# Side-chain substitutions at a nanobody interface with a carboxymuconolactone decarboxylase family protein

The surface covered by the binder was largely helical. It combined a hydrophobic patch of alanine, phenylalanine and leucine with several basic side chains and a stretch of loop. It belonged to a carboxymuconolactone decarboxylase family protein from Enterobacterales, and the sequence used may represent one domain of that protein. The binder was a nanobody (VHH). All structures and binding effects described here were computed, and none was measured in a laboratory.

Target sequence: PALANALSALSIEVAKTSIDPALKHLIDIRVSQLNGCTFCLDMHSKESKIAGERELRLYHLAAWRESPLFSAREKAALAFTEALTQIGV

Starting nanobody: EVQLAESGGGLVEPGGSLRLSCAASGRISDFASVGWGRQAPGKQRELVATIFSDGLIVYVDSVKGRFTISRDNAKNTVYLQMNSLKPEDTAVYYCNALTEIRPNYYRLSWGQGTQVTVSS

In silico complex, binder last:
Amino acid sequence: PALANALSALSIEVAKTSIDPALKHLIDIRVSQLNGCTFCLDMHSKESKIAGERELRLYHLAAWRESPLFSAREKAALAFTEALTQIGV
Amino acid sequence: EVQLAESGGGLVEPGGSLRLSCAASGRISDFASVGWGRQAPGKQRELVATIFSDGLIVYVDSVKGRFTISRDNAKNTVYLQMNSLKPEDTAVYYCNALTEIRPNYYRLSWGQGTQVTVSS
């Protein structure tokens, strides 16, 4: 349908832009938590805060599913990240 | 549960191209994400490319500029155009889909895979 075609055209346009840095930081932090890498966690958390991330979002990250502080895109990305990280273990 | 069926794999020379297809049993416009992973012999399965429902596309660095993911919502099909193939791209390629099975809870489903072999 026309709506599906319009969403597909938008998807192509978004793909030509940079990944959202805030989202990349959330992904990196969550991976660090799941891997138990405190050095990685320290580094990525500091980078995220320097980039302006809210501390409360970082506090909620381990429990992102029930948090109202994350968007649908962020939750989908975090879910995907967890599934891939756990497959790797 | 979503069923995913990959096709388009094969043997190709270095520098060659292949186009993989993945047919989904559900409406892919409703999925949280669709994408491709791969697993080389003796290695862990890794991300290749993903399209999220809002159109964000992510690639692993090793394939950026060479591979292109796309989808056709009318056909419920996801594609991976693979150009400039290298021997290190040899792997079983798996289609994947992230679906929300209840609010805030997701399931990642995989197809059975299609073999891609890049060899002279």
């Amino acid at each position: 349908p026309a709506l599906a075609n319009a969403l597909s055209a938008l998807s192509i346009e978004v793909a030509k832009t940079s990944i959202d840095p805030a989202l990349k930081h959330l992904i990196d932090i969550r991976v660090s938590q799941l891997n138990g890498c405190t050095f990685c966690l320290d580094m990525h958390s500091k980078e995220s805060k320097i980039a302006g991330e809210r501390e409360l979002r970082l506090y909620h990250l381990a429990a992102w599913r029930e948090s109202p502080l994350f968007s649908a895109r962020e939750k989908a990305a975090l879910a995907f990240t967890e599934a891939l990280t756990q497959i790797g273990v | 549960e979503v069923q995913l069926a990959e096709s388009g794999g094969g043997l190709v020379e270095p520098g060659g191209s292949l186009r993989l297809s993945c047919a989904a049993s559900g409406r892919i416009s409703d999925f949280a994400s669709v994408g491709w992973g791969r697993q080389a012999p003796g290695k862990q399965r890794e991300l290749v490319a993903t399209i999220f429902s809002d159109g964000l596309i992510v690639y692993v660095d090793s394939v950026k500029g060479r591979f292109t993911i796309s989808r056709d919502n009318a056909k419920n099909t996801v594609y991976l155009q693979m150009n400039s193939l290298k021997p290190e791209d040899t792997a079983v390629y798996y289609c994947n889909a992230l679906t929300e099975i209840r609010p805030n809870y997701y399931r990642l489903s995989w197809g059975q895979g299609t073999q891609v072999t890049v060899s002279s």

Residues are numbered sequentially along each chain, without an antibody numbering scheme. In the starting model, the nanobody's second complementarity-determining region (CDR2) lay against target Ile19, Arg73, Ala76 and Ala77, with its Asp54 forming a salt bridge to Arg73. CDR3 stretched from target Trp64 and Arg65 to the patch around Phe80, Ala83 and Leu84, where framework residues Leu47 and Trp110 joined it. Each variant was built from the best design so far and compared with it. All substitutions were in the nanobody.

## CDR2 and CDR3 on the helical face

The first variant combined Phe52Met in CDR2 with Asn104Arg in CDR3. Its predicted binding was worse than that of the starting design. Phe52 had rested on target Ala76 and Ala77, while Asn104 had lain against target Arg65 and hydrogen-bonded to its backbone and to Lys75. The variant could not be placed reliably on the target, so its contacts were unknown. Methionine lacks the flat ring of phenylalanine, and arginine would bring a positive charge near basic target residues. Either could have been responsible.

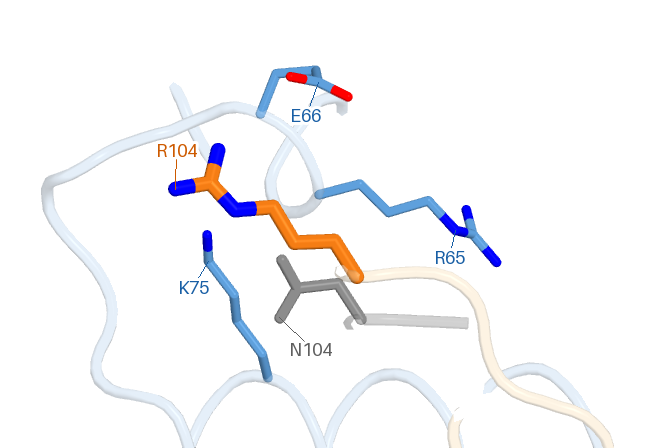
Asn104Arg is shown with target Arg65, Glu66 and Lys75; in the close-ups, the old side chain is gray, the new one orange and the target's residues blue. Only one of the repeated predictions is pictured each time, with dashes for its possible hydrogen bonds; some don't hold up in repeat predictions, and the text doesn't count them.

The Leu108Thr change in CDR3 was predicted to hurt binding. Leu108 had covered target Phe80, Ala83 and Leu84, and no dependable arrangement of the complex emerged with threonine in its place. Threonine is shorter and carries a hydroxyl group, so it probably filled this nonpolar patch less well.

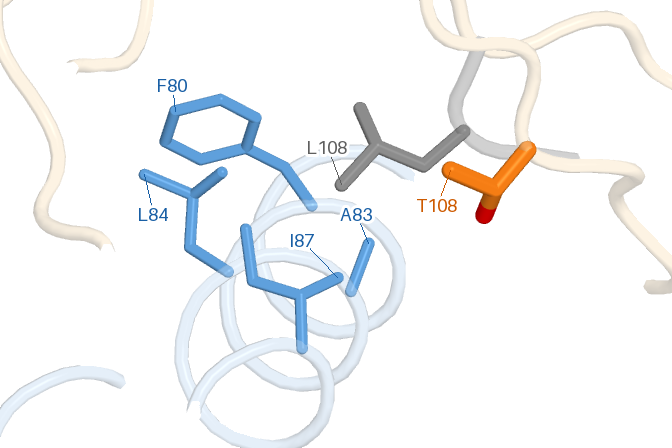
Leu108Thr is shown with target Phe80, Ala83, Leu84 and Ile87.

With Phe52Leu and Leu108Ile together, computed binding was down relative to the starting design. The position of the nanobody was again uncertain. Both substitutions preserved hydrophobicity but altered shape: leucine removed the ring over target Ala76 and Ala77, and isoleucine moved a branch closer to the backbone beside target Phe80. Nonpolar character alone appeared insufficient at one or both positions.

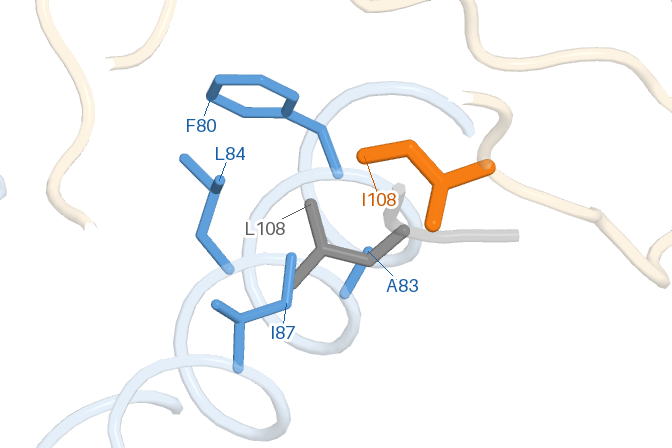
Leu108Ile is shown with target Phe80, Ala83, Leu84 and Ile87.

Tyr106Ser, in CDR3, weakened the predicted affinity for the target. The tyrosine had lain against target Trp64 and Ala79, and the serine variant yielded no trustworthy model of the complex. Serine retains a hydroxyl group but cannot span the same distance, which suggested that the bulk of the ring mattered. The starting design remained the best so far.

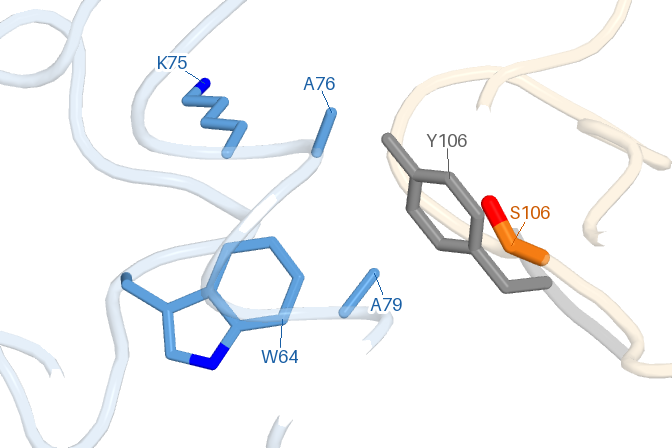
Tyr106Ser is shown with target Trp64, Lys75, Ala76 and Ala79.

## The CDR2 flank and CDR3

The next variant carried Leu56Ile and Tyr59Asp, both in CDR2, and was expected to hold the target more tightly. Ile56 lay against target Arg73, as Leu56 had. Tyr59 had made no persistent contact, whereas Asp59 hydrogen-bonded to Ser18 in the target loop, with backbone-to-backbone pairing among the interactions. A short carboxylate side chain is well suited to accepting hydrogen bonds near a serine. These new bonds were the likelier source of the gain, although the substitutions were not tested separately. Both were carried forward.

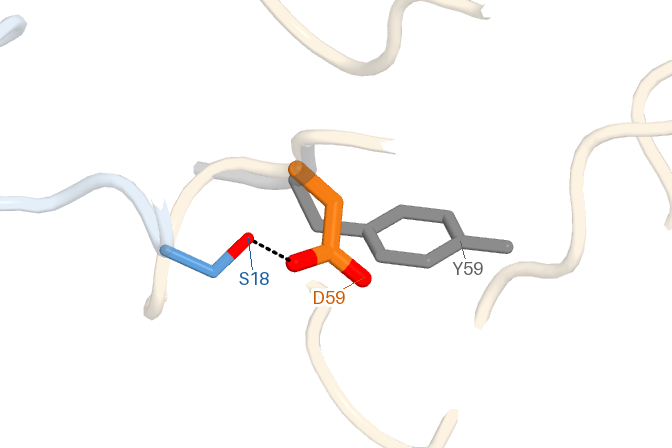
Tyr59Asp is shown with target Ser18, with the previous binder superimposed on the new pose.

Asp59Glu with Leu108Asp gave a far worse prediction than the best design so far. Asp59 had been bonded to target Ser18 and Leu108 had covered target Phe80 and Ala83, but the variant had no well-defined binding position. Glutamate kept the charge at position 59 while extending it by a methylene group, which may have disturbed the bonding geometry. Aspartate at 108 would have put a charge against a nonpolar surface, where shedding water is costly. The loss could not be divided between them.

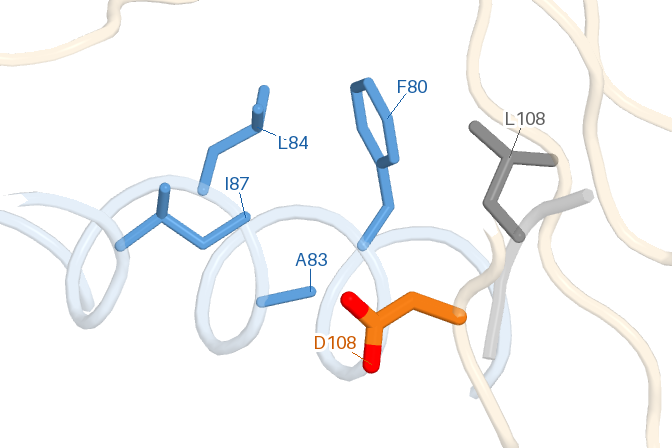
Leu108Asp is shown with target Phe80, Ala83, Leu84 and Ile87.

Modelled binding after Asp59Tyr and Tyr105Gln was worse than that of the best design so far. Tyr59 kept the backbone pairing with target Ser18 but lost the other hydrogen bonds to it. In CDR3, Tyr105 had lain against target Arg65, whereas Gln105 made no lasting contact. Nanobody Val58 gained a contact with target Thr17, which evidently did not compensate. Backbone pairing with Ser18 was thus possible without aspartate, but the fuller bonding was seen only with it.

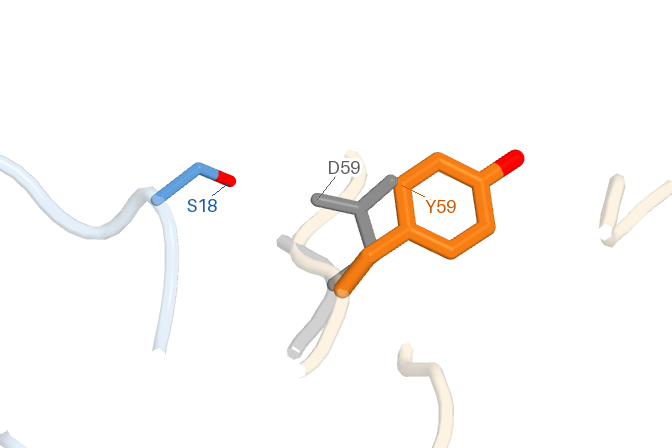
Asp59Tyr is shown with target Ser18.

The combination of Ile56Gln and Tyr106Arg was computed to hurt binding. The nanobody adopted a different pose, with Gln56 against target Leu3 instead of Arg73, and Arg106 against target Ala9 instead of Trp64 and Ala79. These new contacts reflected a shift of the whole binder and said little about local fit. Replacing a nonpolar side chain and an aromatic one with polar or charged ones probably made the original arrangement less favorable. The design containing Ile56 and Asp59 was retained.

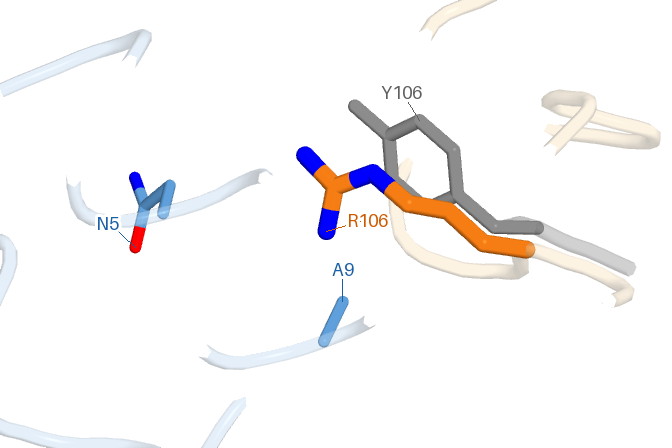
Tyr106Arg is shown with target Asn5 and Ala9, with the previous binder superimposed on the new pose.

## The CDR2 and CDR3 loops near the basic residues

With Asn104Gly alone, predicted binding was essentially flat relative to the best design so far. Gly104 formed a backbone hydrogen bond with target Arg65, but the asparagine's packing against that residue and its hydrogen bond to target Lys75 were gone. The side chain therefore seemed to offer little net benefit, perhaps because exposed polar groups can bond about as well to water. This variant was not adopted.

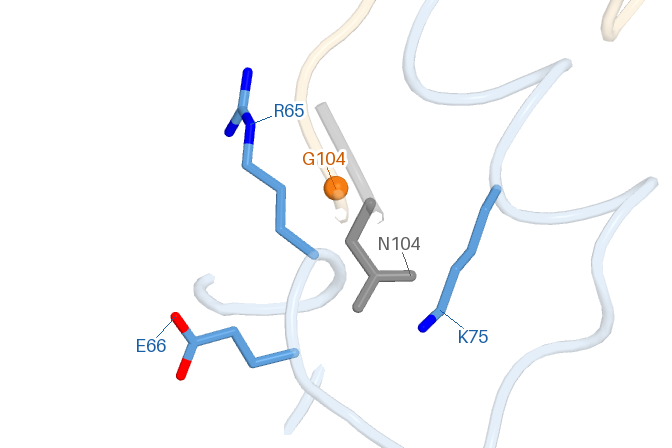
Asn104Gly is shown with target Arg65, Glu66 and Lys75.

Pairing Ser53Gly in CDR2 with Asn104Gly improved the predicted affinity. Gly104 again made a backbone hydrogen bond with target Arg65, and neither serine nor glycine at position 53 touched the target consistently. Because Asn104Gly alone had been neutral, the gain pointed to Ser53Gly, at least in this combination. The contacts did not explain it. Glycine permits backbone angles that are unfavorable for other residues and may have eased the loop between Phe52 and Asp54. Both glycines were carried forward.

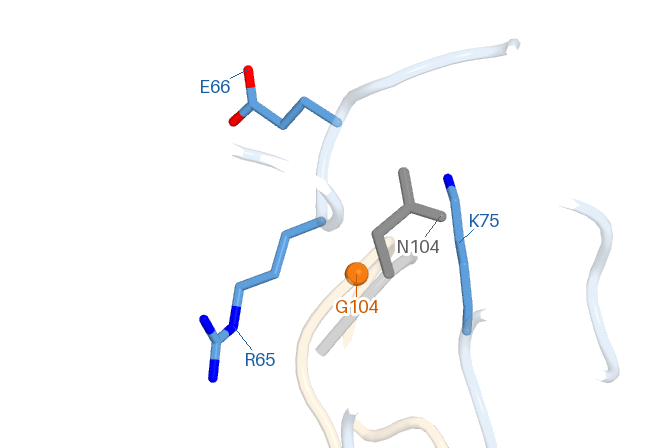
Asn104Gly, here in the variant that also carried Ser53Gly, is shown with target Arg65, Glu66 and Lys75.

A variant with Ile56Leu and Asp59Tyr, which restored the starting residues at both positions, was expected to hold the target more weakly. Leu56 maintained the contact with target Arg73. Tyr59 kept the backbone-mediated hydrogen bonds with target Ser18 but lacked the additional bond seen with aspartate. This was consistent with a role for the Asp59 side chain, though a contribution from Ile56 could not be excluded.

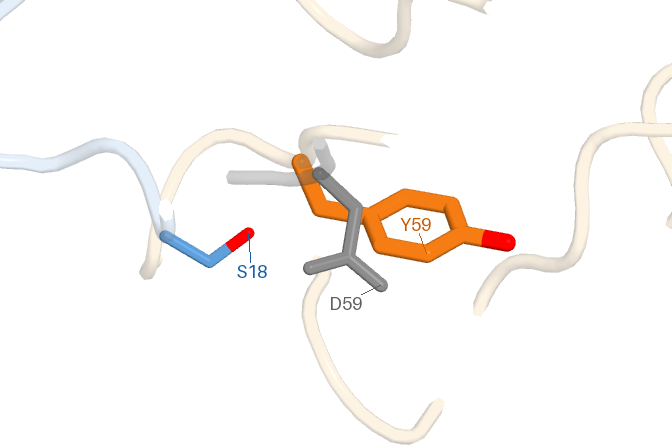
Asp59Tyr is shown with target Ser18.

Phe52Tyr with Tyr105Arg gave a prediction roughly equivalent to that for the best design so far. Tyr52 covered target Arg73, Ala76 and Ala77, just as Phe52 did in that design. Arg105 still lay against target Arg65, despite bringing like charges together, and nanobody Tyr106 lost a contact with target Lys75. The preserved ring at 52 and the ability of arginines to stack may explain the tolerance, although opposing effects could also have cancelled. Neither substitution was kept.

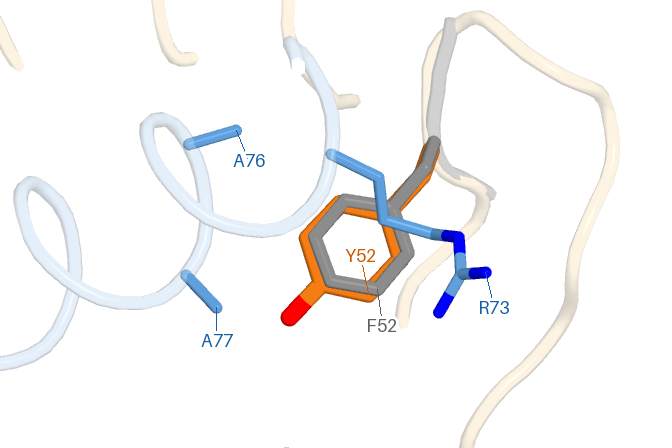
Phe52Tyr is shown with target Arg73, Ala76 and Ala77.

Computed binding after Ile101Leu was on par with that of the best design so far. Neither side chain at this CDR3 position made sustained contact with the target, so exchanging one isomer for the other had little apparent consequence. Ile101 was retained.

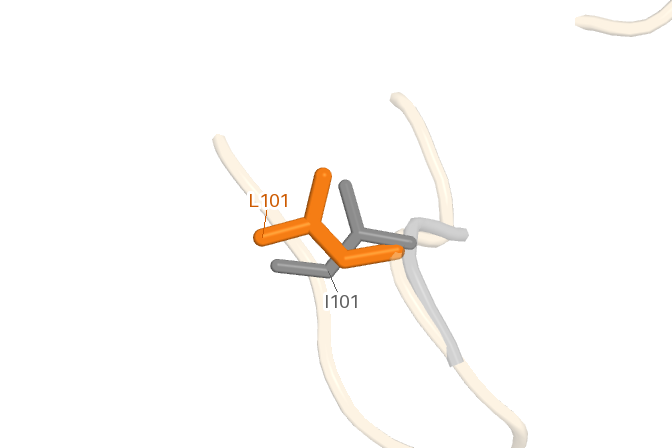
Ile101Leu is shown, with no target residue close enough to be drawn.

## CDR1 and CDR2 around target Ala76

The Ser33Leu change in CDR1 was predicted to help binding. Ser33 had only grazed target Phe80, whereas Leu33 reached both Phe80 and Ala76. The larger nonpolar side chain probably filled space over the hydrophobic patch that serine had left open. The gain came despite lost contacts between nanobody Val60 and target Lys16, and between nanobody Tyr106 and target Lys75. Leu33 was carried forward.

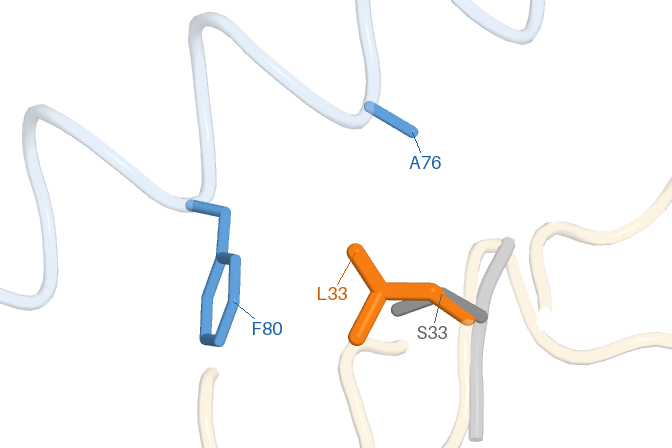
Ser33Leu is shown with target Ala76 and Phe80.

With Phe52Leu as the only substitution, modelled binding fell far below that of the best design so far. Leu52 still touched target Arg73 but no longer reached Ala76 or Ala77. Neighboring contacts also disappeared, those of nanobody Leu33 with Ala76 and of nanobody Ile56 with Arg73. The ring thus appeared both to cover the small alanines and to support the packing around it. This reading agreed with the earlier variants, in which tyrosine was tolerated while methionine and leucine accompanied predicted losses.

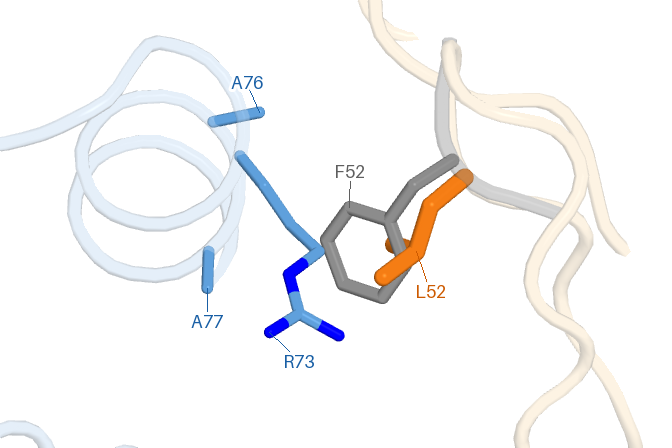
Phe52Leu is shown with target Arg73, Ala76 and Ala77.

Leu33Glu combined with Asp59Tyr greatly weakened the predicted affinity. Leu33 had covered target Ala76 and Phe80, and Asp59 had been bonded to target Ser18, but the variant could not be positioned with any certainty. Earlier variants containing Asp59Tyr had lost less and stayed in place. A glutamate against the nonpolar patch was therefore a plausible additional cause, although it was not tested alone.

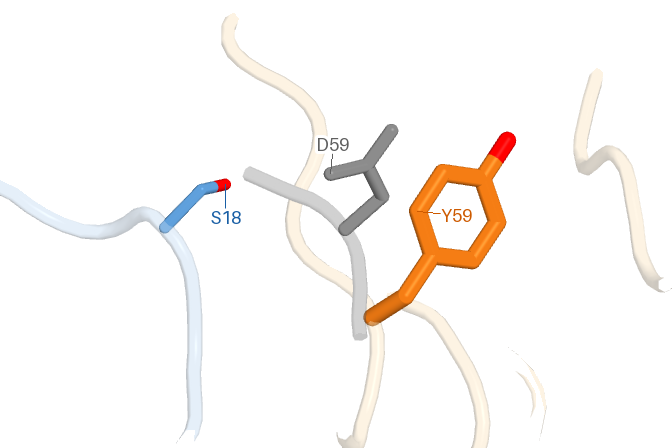
Asp59Tyr is shown with target Ser18.

## The interface as a whole

The best design overall carried Ser33Leu, Ser53Gly, Leu56Ile, Tyr59Asp and Asn104Gly. It was predicted to bind far better than the starting nanobody, and its interface was modelled with moderate confidence.

Final nanobody: EVQLAESGGGLVEPGGSLRLSCAASGRISDFALVGWGRQAPGKQRELVATIFGDGIIVDVDSVKGRFTISRDNAKNTVYLQMNSLKPEDTAVYYCNALTEIRPGYYRLSWGQGTQVTVSS

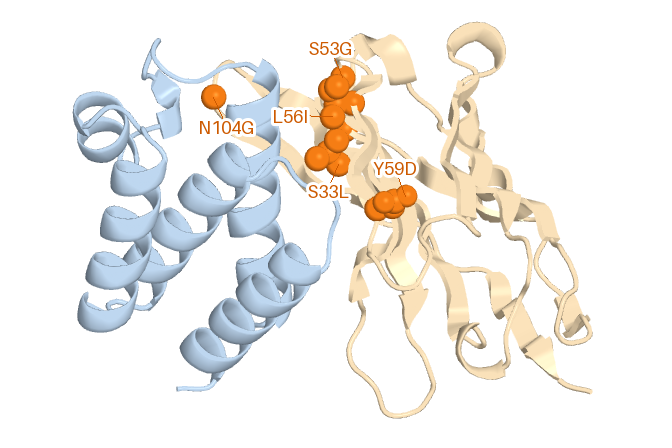
The whole final complex is shown with the target in pale blue, the binder in pale orange and the side chains that differ from the start as orange spheres.

The predictions favored close nonpolar coverage of the target's helical face. This meant leucine at binder position 33 over Ala76 and Phe80, an aromatic ring at 52 over Arg73, Ala76 and Ala77, tyrosine at 106 against Trp64 and Ala79, and leucine at 108 against Phe80, Ala83 and Leu84. Binder Leu47, Leu98 and Trp110 completed this coverage, and binder Asp54 kept its salt bridge to target Arg73, but none of these was varied.

At the edges, the models favored binder Asp59 for hydrogen bonding to target Ser18, together with Ile56 against target Arg73, and glycine at 53 alongside Gly104. Binder positions 101 and 104 tolerated leucine and glycine, respectively, and 105 accepted arginine when paired with Tyr52. The predictions argued against removing the ring at 52 or 106, placing a small polar residue at 108, and, less directly, putting a carboxylate against the hydrophobic patch from position 33 or 108.